User: How does a nanobody grip a mostly helical surface where greasy side chains lie among positive charges? The target is 50S ribosomal protein L22 from the Patescibacteria group.

Target: MFKESVYNDKNIQISPRKLRLLVETSKKLTVLSALSKLKFTNTKSARVLVKAIETAIATAKNNYNLIPETLKFTSFIVNEGPKTKRTDKSHGSRFARGIIIRRHSRLNMTVKGQIK

Starting nanobody: QLQLVETGGGLVKPGGSLRLSCVVSGFTSSVTRSAWVRQAPGKELEWVSSIDLDDGTTYYEDSVKGRFTISTDNAKNTLYLQMSSLKPEDTAVYYCARLIGSLLAYVYWGQGTQVTVSS

Structure prediction before any mutation:
């Protein structure tokens, strides 16, 4: 018998483009295999995904009694999250304020596995 | 889409040899380095060897120096690992991986090939 576990993070301070590249290759792997490869990669983006995957595994194991070795991704998606705007004060008061947009990501992940 | 497929693994006695191949299909111009990475049972991933694709410079983990040789055949889009003088501690799943320079990250991985060295 199979059951799903859901993980969401609405505000990751990494651009969707950077994060999505890692997600698109990782979602083709088993959850444990993806975890190992992302730990090896060990960039800022990879470490965010490692934390997310570790949380999802813990939830699946502890709350739904799923076998971690059977976990696969049923969804693993990066979308645009909130944007942080700030005024560019380097232009002074004479000009219209410059706007700097910092892109954040929203991460949605569902894993499915067998119950013990 | 980019795919990596490893072949050439198998069961071999200590002192034996194997040649691993990794065929790359699909398109990307952002890859700057290829590597072999292995995972022994119950262990974390371990870097084995790398080759820079721009100048051909090779790098080896200390325990494999003199025994393993990494090479490429660009015409066949293939990465090789020639392994000789194999030891039981070389037993692992061997993955090929490709580094994207703009991310400084190994993003593309194959499914792996099993190498078993035992009497």

Reply: It has to cover the nonpolar patches while accommodating the charges. All structures and binding changes here are computed predictions, not observations. Numbering runs sequentially along each chain.

Initially, the binder's framework residues Val37, Leu45, Trp47 and Trp109 gather around target Phe40, while Leu45, Tyr95 and Trp109 meet target Lys37. Its CDR3 loop reaches target Lys18, Leu21, Leu22, Thr25, Phe40 and Thr41. Each variant changes the template, meaning the best binder so far.

User: Does Tyr108 to Ser raise, lower or preserve binding?

Reply: It lowers predicted binding. This CDR3 tyrosine rests against target Thr25, and serine may be too small to replace it, though the variant has no reliable pose.

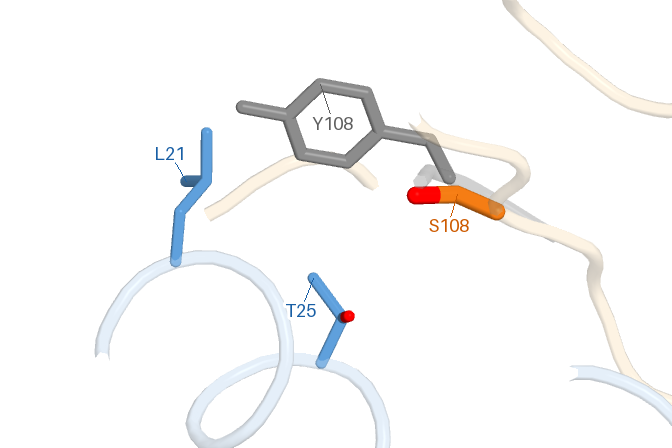
Tyr108 to Ser overlaid on the template's pose, with the old side chain gray, the new orange, and target Leu21 and Thr25 blue. In every panel, a dashed line is a polar contact in that particular model; the text counts only contacts that most of the models share.

User: What would you expect from Leu99 to Glu with Ile100 to Asp?

Reply: Expect much stronger binding; this becomes the template. In CDR3, Asp100 settles against target Leu21, which isoleucine only grazed, and binder Leu103 gains target Leu22. Position 99 has no stable contact either way. The acids may suit the positive surroundings, but neither earns the credit alone.

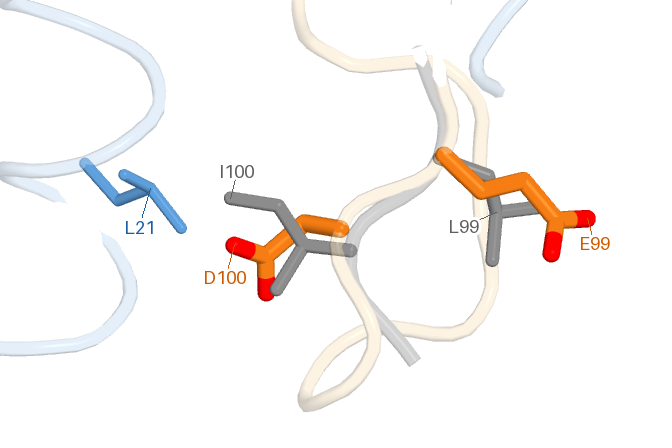
Leu99 to Glu and Ile100 to Asp, with target Leu21.

User: Is Asp100 to Thr with Leu103 to Gln predicted to bind better?

Reply: No, far worse. The template uses these residues to cover target Leu21 and Leu22, and the variant cannot be placed confidently. Losing a charge and making a greasy contact polar could both matter.

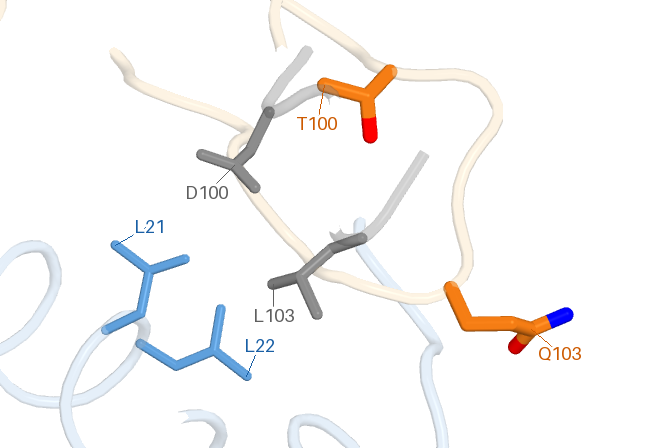
Asp100 to Thr and Leu103 to Gln on the template's pose, with target Leu21 and Leu22.

User: Is Asp52 to His with Ser102 to Glu an improvement or a regression?

Reply: A predicted improvement, and both changes carry forward. Ser102 only brushed target Leu21, whereas Glu102 forms a salt bridge with target Arg17. That plausibly helps, although position 52, in CDR2 and without steady contact before or after, may contribute too.

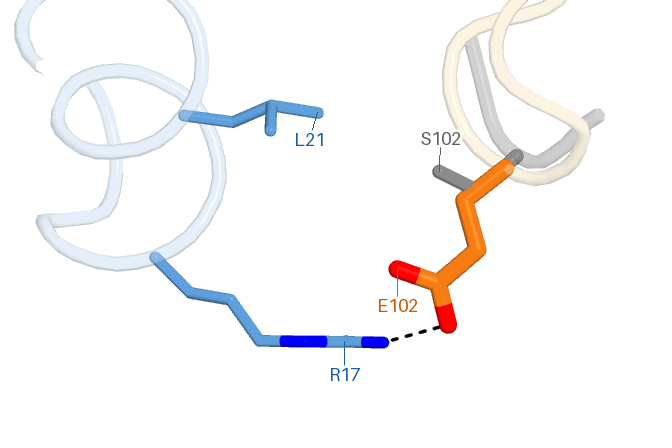
Ser102 to Glu, with target Arg17 and Leu21.

User: After Glu102 to Asn and Tyr108 to Val, how well does it bind?

Reply: Probably far less well. No dependable pose emerges, but the changes remove the charge paired with target Arg17 and the ring lying against target Leu21 and Thr25.

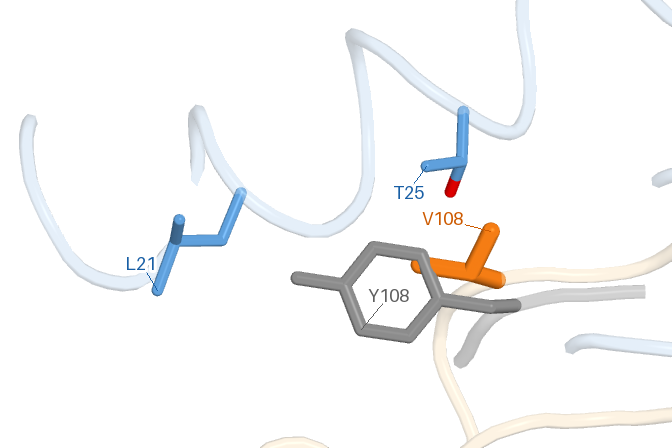
Tyr108 to Val, with target Leu21 and Thr25.

User: Does Asp100 to Lys with Tyr106 to Phe raise, lower or preserve binding?

Reply: It sharply lowers predicted binding. Lys100 still meets target Leu21, but may be unwelcome on a positive surface. CDR3 position 106 keeps its backbone hydrogen bond to target Thr41 yet loses target Phe40, and binder Tyr108 loses target Leu21.

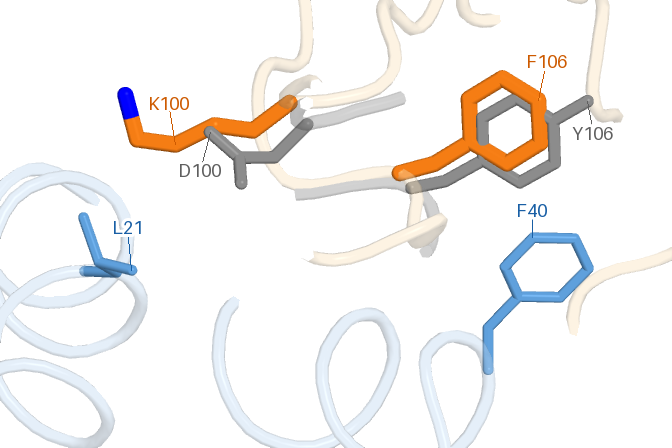
Asp100 to Lys and Tyr106 to Phe, with target Leu21 and Phe40.

User: What would you expect from Val107 to Leu?

Reply: Weaker binding, likely. This CDR3 residue keeps target Leu21, Leu22 and its backbone hydrogen bond to Thr25, and adds packing against Thr25. However, binder Asp100 and Tyr108 lose target Leu21, and binder Tyr106 loses target Phe40. The extra bulk seems to displace its neighbours.

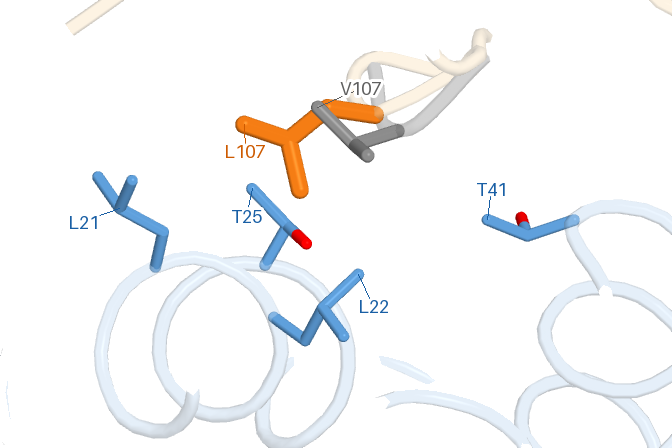
Val107 to Leu, with target Leu21, Leu22, Thr25 and Thr41.

User: Is Glu102 to Thr with Leu103 to Ile the better binder?

Reply: No, predicted comparable, so the template stays. Ile103 keeps target Leu21, but Thr102 merely skims it and gives up the salt bridge. Binder Val107 loses its hydrogen bond to target Thr25, and binder Tyr108 loses target Leu21. The contacts don't explain why this is tolerated.

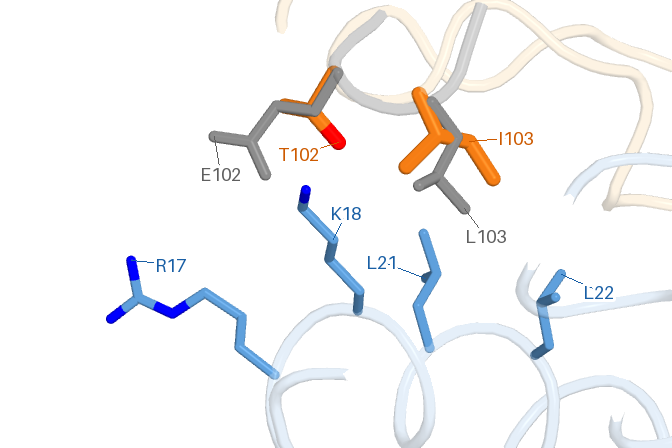
Glu102 to Thr and Leu103 to Ile, with target Arg17, Lys18, Leu21 and Leu22.

User: Is Val31 to Ser an improvement or a regression?

Reply: Neither; it is predicted on par and isn't kept. This CDR1 position makes no lasting target contact with either side chain.

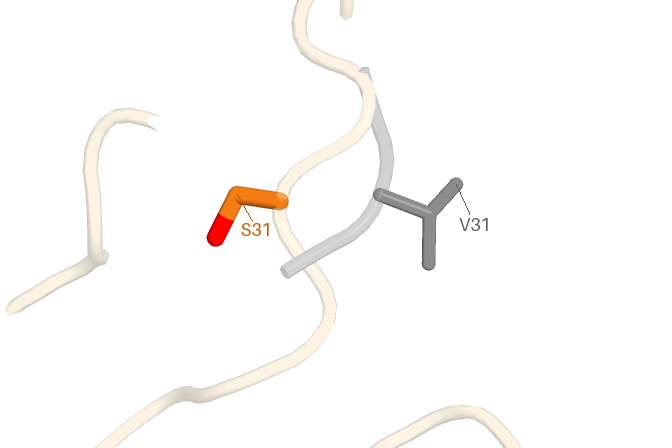
Val31 to Ser, with no target residue close enough to draw.

User: After Glu102 to Asp and Tyr106 to Leu, how well does it bind?

Reply: Probably less well. Asp102 still pairs with target Arg17, and Leu106 retains the backbone bond to target Thr41. Its contact with target Phe40 disappears, a plausible cause, though the shorter acid may also matter.

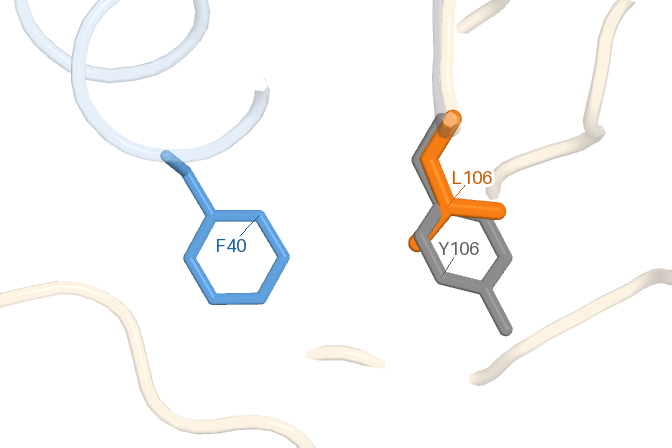
Tyr106 to Leu, with target Phe40.

User: Does Leu104 to Lys raise, lower or preserve binding?

Reply: It raises predicted binding and joins the template. Neither residue at this CDR3 position touches the target steadily, so the contacts leave the gain unexplained.

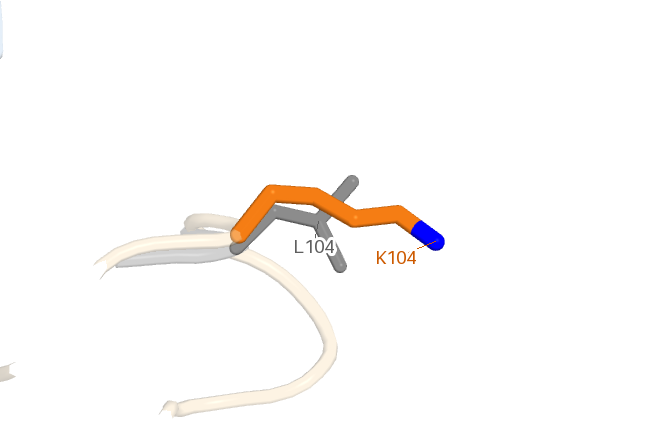
Leu104 to Lys, with no target residue near enough to show.

User: What would you expect from Asp100 to Ile with Glu102 to Ser?

Reply: Expect much weaker binding. Restoring these starting residues removes their contact with target Leu21 and bridge to target Arg17, and neither finds a stable substitute. The lost negative charge may be responsible.

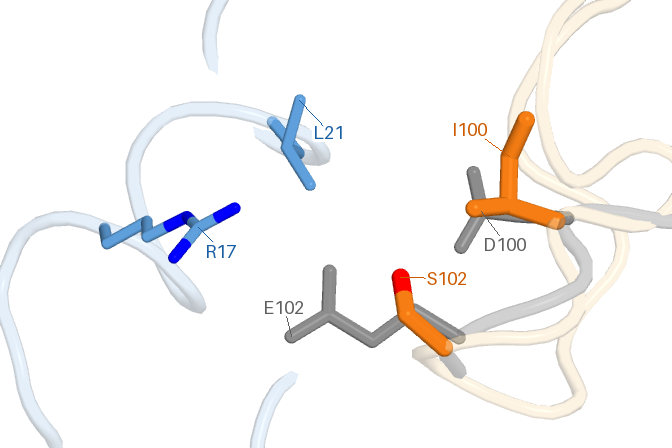
Asp100 to Ile and Glu102 to Ser, with target Arg17 and Leu21.

User: Is Glu102 to Asp with Tyr106 to Arg predicted to bind better?

Reply: No, far worse, with no trustworthy pose. Aspartate reached target Arg17 earlier, so suspicion falls more on Arg106, which replaces the ring beside target Phe40 with a positive charge.

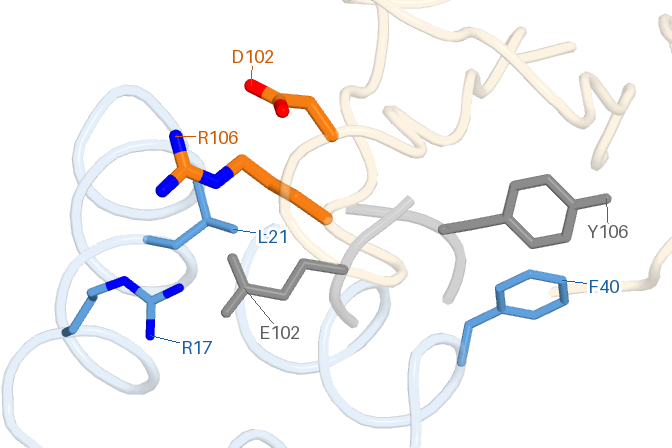
Glu102 to Asp and Tyr106 to Arg on the template's pose, with target Arg17, Leu21 and Phe40.

User: Is Asp100 to Arg with Glu102 to Asp an improvement or a regression?

Reply: A large predicted regression. Asp102 keeps the salt bridge and Arg100 still touches target Leu21, but Arg100 also sits near target Arg17, suggesting repulsion. Binder Tyr108 loses target Thr25 as well.

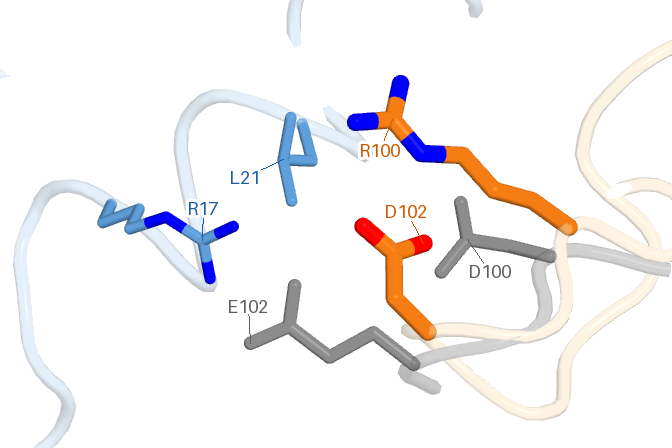
Asp100 to Arg and Glu102 to Asp, with target Arg17 and Leu21.

User: After Glu99 to Leu and Asp100 to Ile, how well does it bind?

Reply: Probably less well. Position 99 still has no steady partner, and position 100 lets go of target Leu21. The acidic pair appears useful even with Glu102 present.

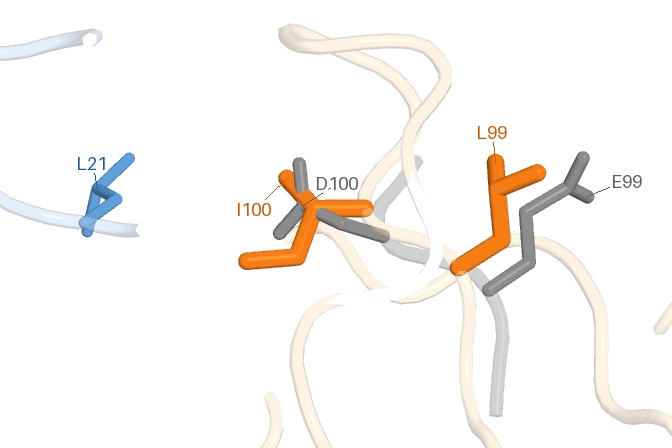
Glu99 to Leu and Asp100 to Ile, with target Leu21.

User: Does Leu103 to Ala raise, lower or preserve binding?

Reply: It roughly preserves predicted binding, and the template stays. Leucine lies against target Leu21 and Leu22, whereas alanine only grazes target Leu21 and Thr43. Binder Asp100 also loses target Leu21, so these contacts seem dispensable here.

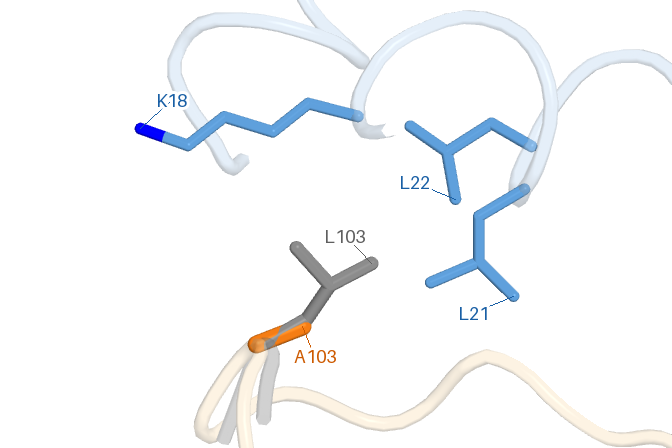
Leu103 to Ala, with target Lys18, Leu21 and Leu22.

User: Which design is best overall?

Reply: The one combining Asp52 to His, Leu99 to Glu, Ile100 to Asp, Ser102 to Glu and Leu104 to Lys. It is predicted to bind far better than the start, with moderate confidence in its interface.

Final nanobody: QLQLVETGGGLVKPGGSLRLSCVVSGFTSSVTRSAWVRQAPGKELEWVSSIHLDDGTTYYEDSVKGRFTISTDNAKNTLYLQMSSLKPEDTAVYYCAREDGELKAYVYWGQGTQVTVSS

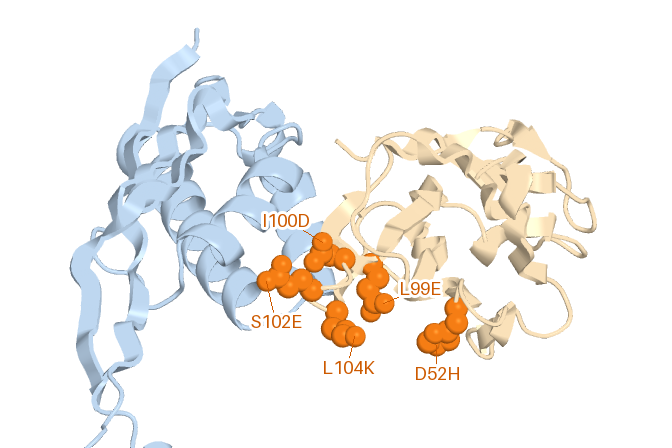
The final complex, with the target pale blue, the binder pale orange and the changed side chains as orange spheres.

User: What does this target want from a binder?

Reply: The modelled interface rests on nonpolar and aromatic framework residues, Val37, Leu45, Trp47, Tyr95 and Trp109, around target Lys37 and Phe40, although no variant probes them. In CDR3, the predictions favor Tyr106 against target Phe40, compact Val107 by target Leu22, and Tyr108 across target Leu21 and Thr25, with backbone hydrogen bonds to target Thr41 and Thr25.

They also favor acids at binder positions 99, 100 and 102, the last facing target Arg17. That evidence comes from paired changes, and one variant loses the salt bridge without evident cost. Binder position 103 tolerates alanine, and 104 prefers lysine to leucine, so positive charge is not disfavored everywhere. The predictions argue against positive residues at 100, replacing the tyrosine at 106 or 108, and enlarging Val107 to leucine.